# Variants of a minibinder against small ribosomal subunit protein bS6

The target is small ribosomal subunit protein bS6 from Cyanophyceae.

Target sequence: MITRNYETLYIIRPDVGEEQLEQTISQFRTFLEEQGATKLKVQNRGKRRFAYPIKKLREGYYILMTYTAPGTAIAPLERAMRLNENILRFMTIVLEEETETEDAEEENPVLARA

Starting binder sequence: QASFKLRYRITSPEDIIYMLKQMIKDTIEELASGKASPAERRYLEQKLASLIRLVAETKREMAQ

This is the structural model for those sequences.
Amino acid sequence: MITRNYETLYIIRPDVGEEQLEQTISQFRTFLEEQGATKLKVQNRGKRRFAYPIKKLREGYYILMTYTAPGTAIAPLERAMRLNENILRFMTIVLEEETETEDAEEENPVLARA
Amino acid sequence: QASFKLRYRITSPEDIIYMLKQMIKDTIEELASGKASPAERRYLEQKLASLIRLVAETKREMAQ
Repeated sequence: MITRNYETLYIIRPDVGEEQLEQTISQFRTFLEEQGATKLKVQNRGKRRFAYPIKKLREGYYILMTYTAPGTAIAPLERAMRLNENILRFMTIVLEEETETEDAEEENPVLARA
Repeated sequence: QASFKLRYRITSPEDIIYMLKQMIKDTIEELASGKASPAERRYLEQKLASLIRLVAETKREMAQ
């Protein structure tokens, strides 16, 4: 099974109570575990003000999940986040091995038709 | 050599830059805490370099 290192930063509405906040965090932690995630670390980075309003809200709770999982876990996670009313935004990054040929695609333009 | 890439973008480039910078801040704080093992430190350093690159790449796309 091929796994990769992922990090998902997500923002929870500021108007949830502390118990609902913990329940939401626990829900996504458990979801990832059920999808085969390992080395899961969840950090509540606290409430932060946004540089600009999101859905008319000016702040939210920032939660970072760091984990190793098969790539097949990501789409279900993000669908669950998209459907959850308490999640304002999310962003997932993935660790990929860097190669010297990354720019070759750009270098093959055809691209460079010039 | 390893690097991080955006998997999904759900907001404007400005939003992505803001969220990336939040991750950078948190990564720097974790490195500064001195609590990371040698392996975790290497991971965090690689992550930090990639996040800085992603910010720069996203800004470049916005500026042009």

All structures and outcomes are computed rather than measured, with each effect drawn from a comparison of predicted interfaces.

## 1. L20V

Binder L20, in helix 1, rests against target M91. With L20V built in, the binder is predicted to be a looser partner, and the parent sequence is kept. Valine still reaches M91, but the binder's strand loses several contacts, including the backbone hydrogen bond from K5 to target V94. The shorter, β-branched side chain may alter how helix and strand sit together.

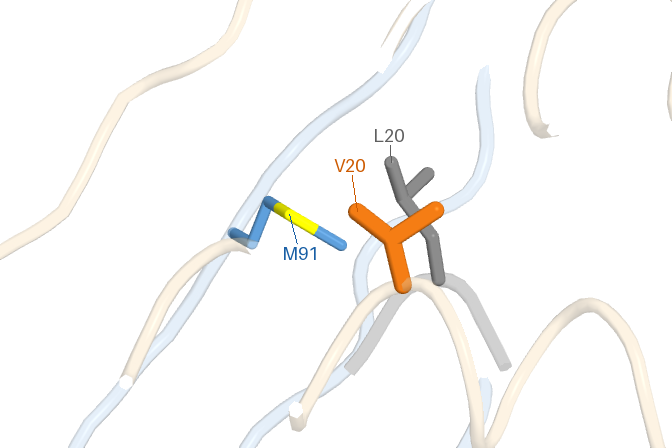
L20V beside target M91, with the old side chain in gray, the new one in orange and the target in blue. In every panel, a dashed line is a polar contact in that particular model; some don't hold up in repeat predictions, and the text doesn't count them.

## 2. I16V

Binder I16, also in helix 1, only grazes target M91. With I16V, predicted binding holds about steady, and the mutation is not adopted. Valine makes the same marginal contact, so the missing methyl group probably contributes little.

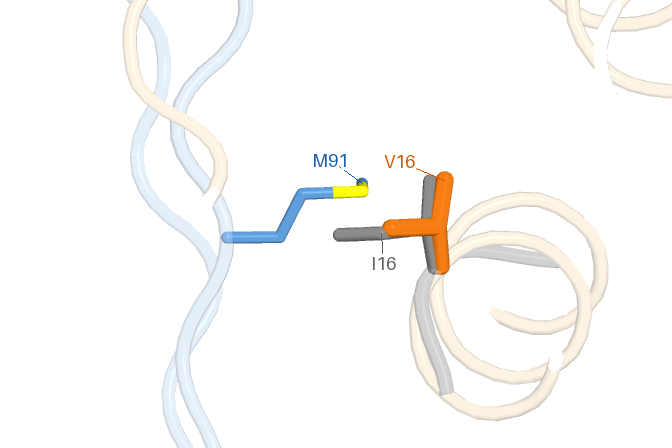
I16V near target M91, with the old binder superposed on the new pose.

## 3. Y18M

In helix 1, binder Y18 lies against target A51 and Y62 and hydrogen bonds to the backbone of R49. Binding is expected to increase greatly with Y18M, which becomes the parent sequence.

Methionine contacts a different set of target residues: F50, Y52 and I54. Binder Q22 also gains contact with target Y62 while losing its hydrogen bond to R48. A flexible, nonpolar side chain appears to fit this largely hydrophobic loop better than a rigid ring, enough to outweigh the lost hydrogen bonds.

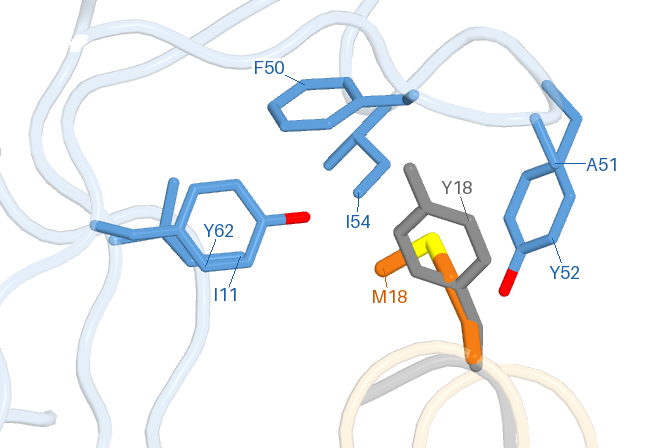
Y18M among target F50, A51, Y52, I54 and Y62, with the old binder superposed on the new pose.

## 4. I16M/L51K

Binder I16 skims target M91, and binder L51, in helix 2, skims target I93. The predictions mark I16M/L51K as a large loss for binding, and neither mutation is retained.

M16 now packs against M91, while K51 contacts I93 and forms a salt bridge with target E7. However, E7 loses its hydrogen bond to binder Y43 and its packing with K47, and binder D26 loses its salt bridge to target R48. Lysine may disturb an existing polar network, although this variant alone cannot separate the two mutations.

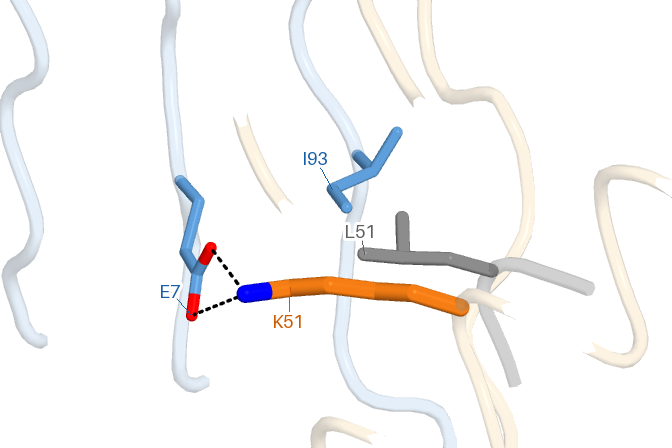
L51K with target E7 and I93.

## 5. R7V

Binder R7, in the loop after the strand, touches target I74 and T92 and shares a backbone hydrogen bond with T92. The R7V variant is predicted to bind more strongly than the parent sequence and replaces it.

Valine preserves these interactions and adds target Y6, I93 and V94. Nearby, binder Y8 settles against target I74 and A75, and binder T11 gains a hydrogen bond to target R89. This mostly nonpolar site likely suits a compact hydrophobic group better than a long, charged one.

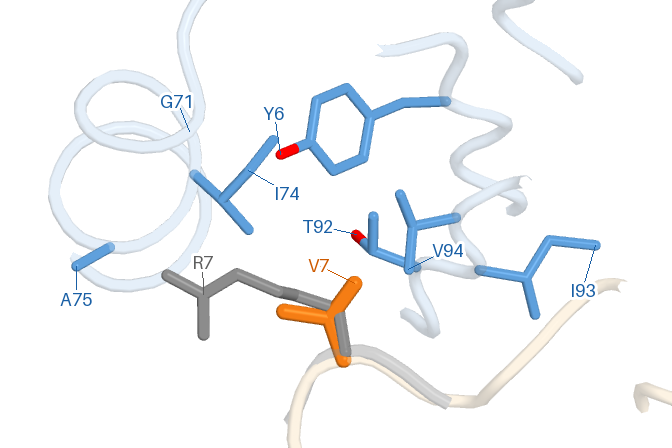
R7V with target Y6, I74, T92, I93 and V94.

## 6. I10E

Binder loop residue I10 leans on target F90. The I10E mutation is roughly neutral for computed affinity and is not kept. Glutamate gives up F90 for a salt bridge with target R82, so a charge pair may compensate for the lost hydrophobic contact.

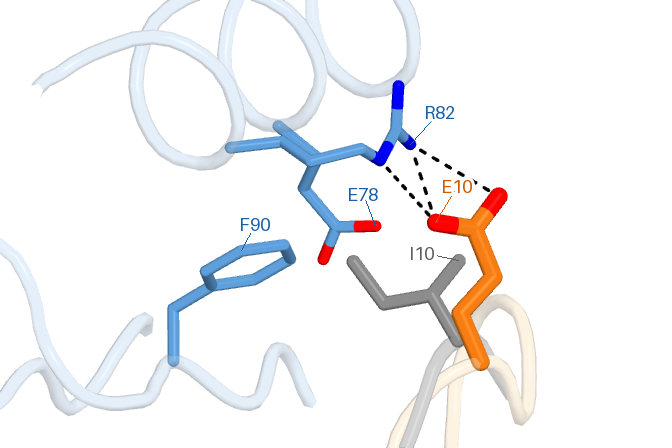
I10E with target E78, R82 and F90.

## 7. L6V

Binder L6, in the strand, contacts target M91. Introducing L6V is expected to give the target a looser partner, so leucine stays. Valine still meets M91, but binder V7 and Y8 lose contact with target I74 and A75, respectively, and the backbone hydrogen bond between binder Q1 and target E98 disappears. Leucine's longer reach may help position the strand and adjoining loop.

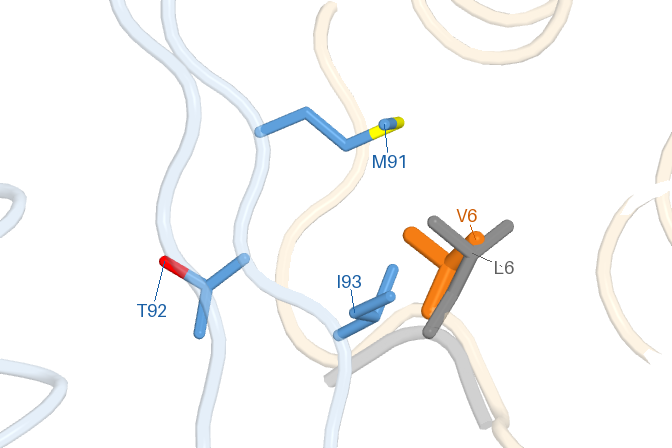
L6V with target M91, T92 and I93.

## 8. D15I

In helix 1, binder D15 hydrogen bonds to target Y52 through both backbone and side chain, and lies against target R89 in a salt bridge. With D15I, modelled binding is essentially unchanged, and the parent sequence stands.

Isoleucine keeps the backbone hydrogen bond and packs against target Y52, I54 and R89, while binder M18 loses contact with Y52 and I54. The new packing seems to balance what is given up.

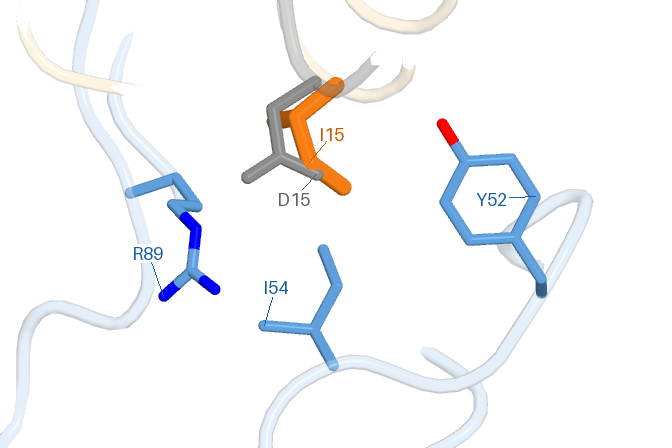
D15I with target Y52, I54 and R89.

## 9. V7S

Binder V7 sits among target Y6, I74, T92, I93 and V94, its backbone hydrogen bonded to T92. For V7S, binding is expected to decrease relative to the parent sequence, which is retained. Serine holds no stable contact with the target, even through its backbone. It is probably too small and polar to anchor the loop here.

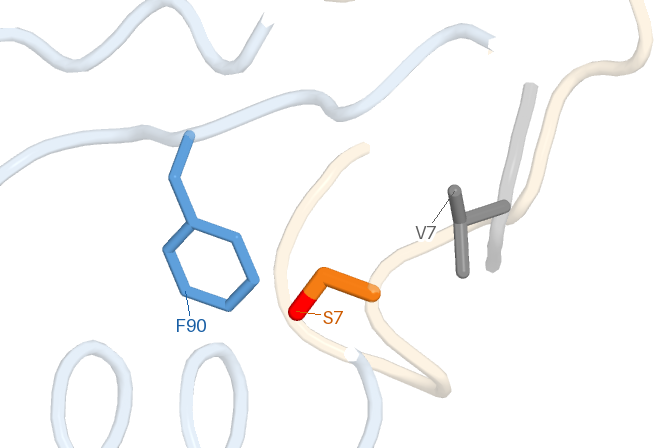
V7S and target F90, with the old binder superposed on the new pose.

## 10. M19E

From helix 1, binder M19 contacts L9, I11, R89, F90 and M91 on the target's sheet. M19E counts as a severe loss for predicted binding and is discarded. The binder can no longer be placed on the target with confidence, so glutamate's contacts cannot be assigned. A plausible cause is the cost of burying a charge against a mainly hydrophobic surface.

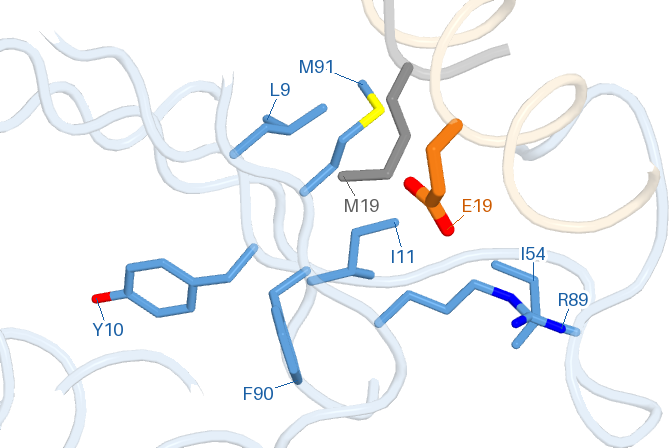
M19E with target L9, I11, R89, F90 and M91.

## 11. V7G

V7G removes the binder side chain that lies against target Y6, I74 and T92 to V94. This variant is modelled as binding less strongly than the parent sequence, and valine remains. Like serine, glycine makes no lasting target contact, and binder T11 loses its hydrogen bond to target R89. Both results suggest that side-chain packing supports the backbone pairing with T92.

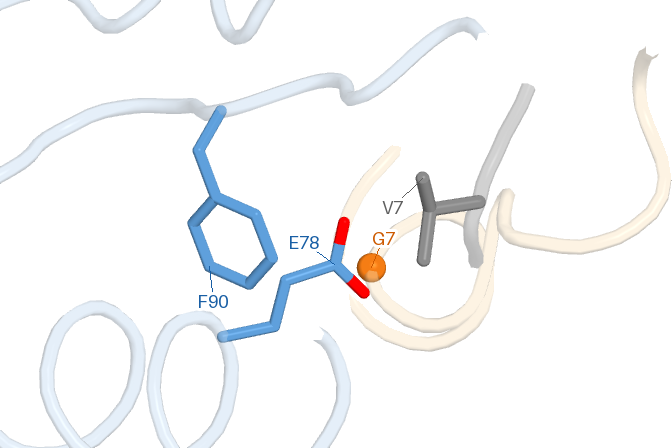
V7G with target E78 and F90, the old binder superposed on the new pose.

## 12. L51V

Binder L51, in helix 2, makes only glancing contact with target I93. L51V has little effect on predicted affinity and is not carried forward. Valine brushes I93 in the same way, suggesting that the position tolerates a smaller aliphatic group.

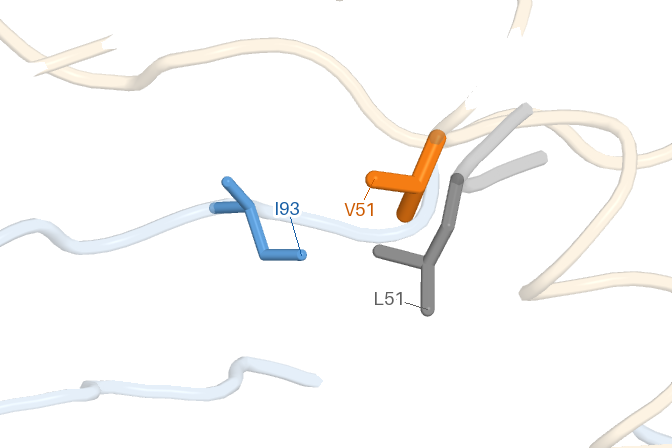
L51V beside target I93.

## 13. F4W

Binder strand residue F4 lies across target I93, V94 and L95. With F4W in place, the binder is predicted to be an equally good partner, or nearly so, and phenylalanine is kept. Tryptophan maintains those contacts and extends to target N5, Y6 and E7, while the hydrogen bond from binder T11 to target R89 is lost. The contacts do not clearly explain why the wider footprint brings no gain.

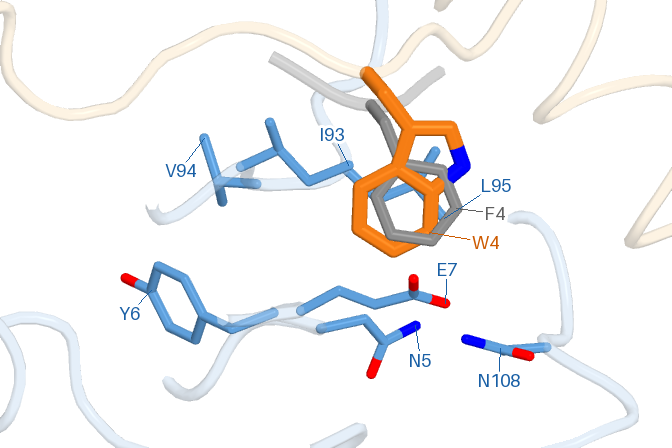
F4W with target N5, Y6, E7, I93, V94 and L95.

## 14. T11L/Q22S

Binder loop residue T11 hydrogen bonds to target R89, and binder Q22, in helix 1, rests on target R48 and Y62. With T11L/Q22S, predicted binding improves, and both mutations enter the parent sequence.

L11 trades the hydrogen bond for packing against target M91. S22 stays against Y62 and forms a hydrogen bond with R48. The gain could reflect added hydrophobic cover for M91, a well-placed hydroxyl beside R48, or both, since neither mutation is examined alone.

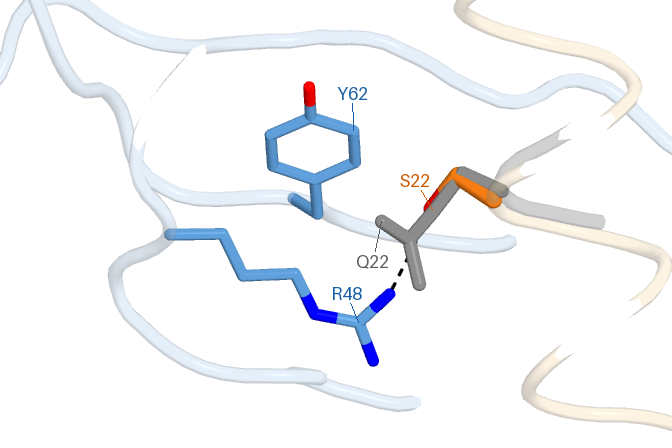
Q22S with target R48 and Y62.

## 15. S3E

Binder S3, in the strand, pairs with target E96 through a backbone hydrogen bond. Binding of the S3E variant is expected to stay about level with the parent sequence, which is unchanged. Glutamate makes the same bond, consistent with a position that acts mainly through its backbone.

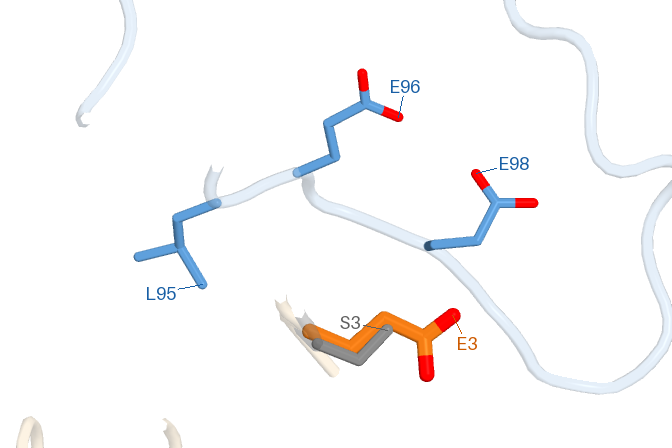
S3E with target L95, E96 and E98.

## 16. I16M

Binder I16, at the fringe of target M91, is now changed to methionine alone. I16M rates as about neutral for predicted binding and is not adopted. Methionine also only grazes M91, and binder K5 loses its packing against target E96. This points to L51K as the likelier cause of the loss in variant 4, although the parent sequence has changed since then.

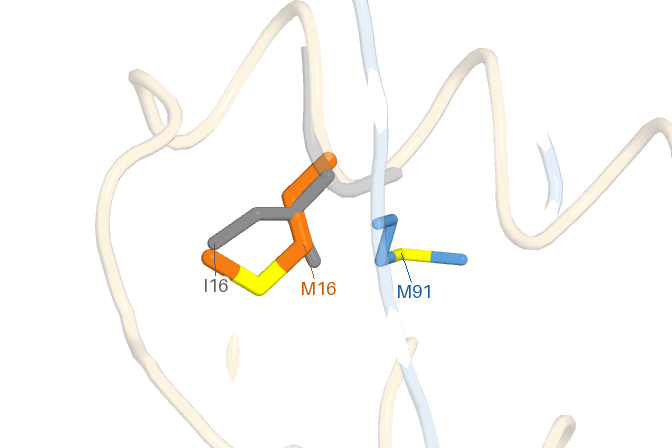
I16M beside target M91.

## 17. L51W

L51W places a bulky ring in binder helix 2, where leucine just reaches target I93. The variant is predicted to bind far less strongly than the parent sequence and is set aside.

Tryptophan makes only faint contact with target E7 and I93, while binder A2, F4 and M23 lose their packing against target L95, V94 and I93, respectively. Because valine is tolerated here, the ring may be too large and may displace neighboring parts of the interface.

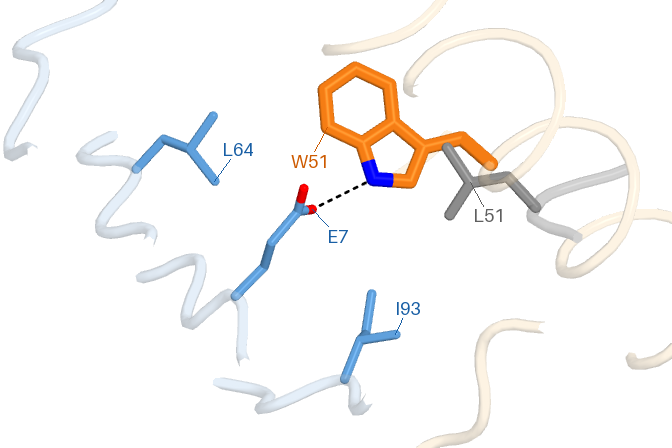
L51W with target E7, L64 and I93.

## 18. Y8R

Binder loop residue Y8 lies against I74 and A75 in a target helix. The Y8R mutation leaves modelled affinity about the same, and tyrosine stays. Arginine replaces that packing with a salt bridge to target E78, apparently an even exchange, much as with I10E.

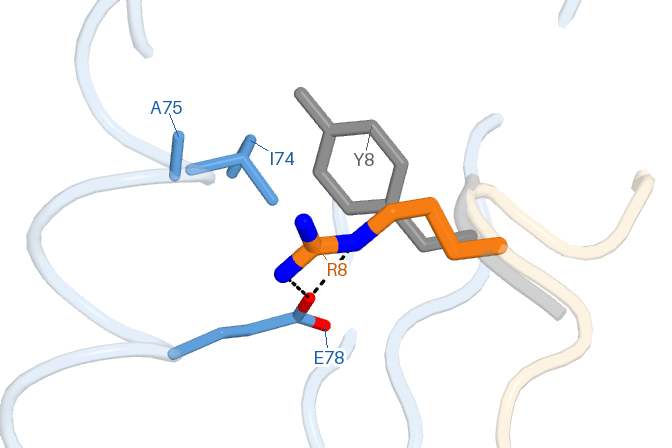
Y8R with target I74, A75 and E78.

## 19. E14R/M19F

In helix 1, binder E14 touches target Y52 and hydrogen bonds to it through the backbone, while binder M19 covers target L9, I11, R89, F90 and M91. A binder carrying E14R/M19F is predicted to hold the target about as tightly as before, and neither mutation is kept.

Both new residues reproduce the old contacts. Position 14 may be indifferent to charge and position 19 may accept another large hydrophobic group, though opposing effects cannot be excluded.

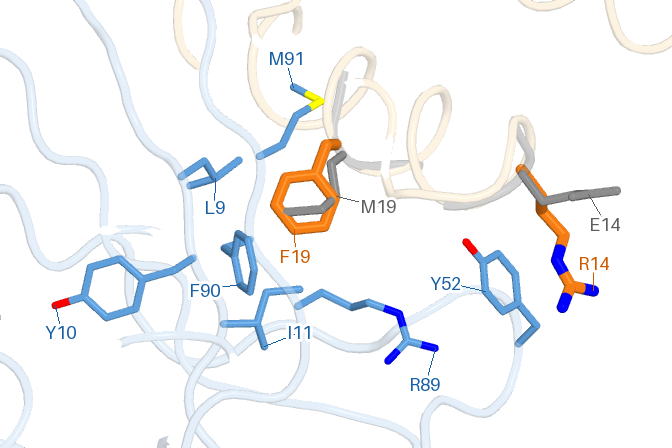
E14R/M19F with target L9, I11, Y52, R89, F90 and M91.

## Final design and target preferences

The best design is variant 14, which carries R7V/T11L/Y18M/Q22S. It is predicted to bind far better than the starting sequence, and its interface is modelled with confidence.

Final binder sequence: QASFKLVYRILSPEDIIMMLKSMIKDTIEELASGKASPAERRYLEQKLASLIRLVAETKREMAQ

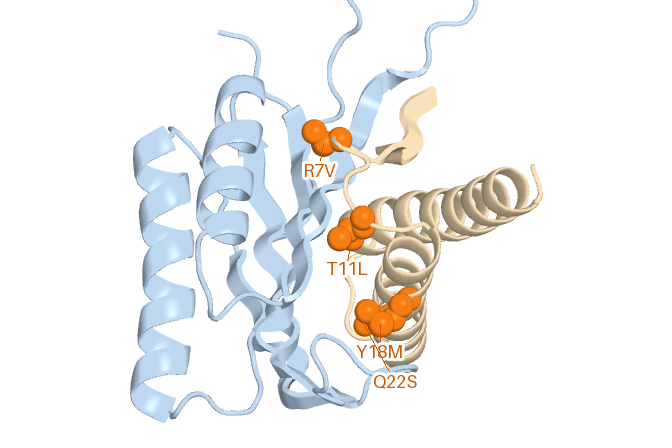
The final complex, with the target in pale blue, the binder in pale orange and side chains that differ from the start as orange spheres.

The predictions favor a binder that pairs its backbone with the target strand from T92 to E98, using positions 1, 3, 5 and 7, and covers the adjacent sheet with hydrophobic side chains. Binder F4, M19 and M23 supply much of that cover, while L6, L11 and L20 gather around target M91. Position 7 does best with compact, nonpolar valine, and position 18 with flexible methionine directed at target F50, Y52 and I54. Leucine at 11 and serine at 22 are favored as a pair.

Polar residues border this core in the model. Binder D15, S22, D26 and E30 engage target arginines, and binder Y43 and K47 engage target E7. At positions 8, 10 and 15, packing and salt bridges appear roughly interchangeable, and the mutations tried at 3, 4 and 16 make little difference on their own.

The predictions disfavor a negative charge at binder position 19, serine or glycine at 7, and shortening leucine to valine at 6 or 20. Position 51 is best kept aliphatic and modest in size, avoiding tryptophan and probably lysine.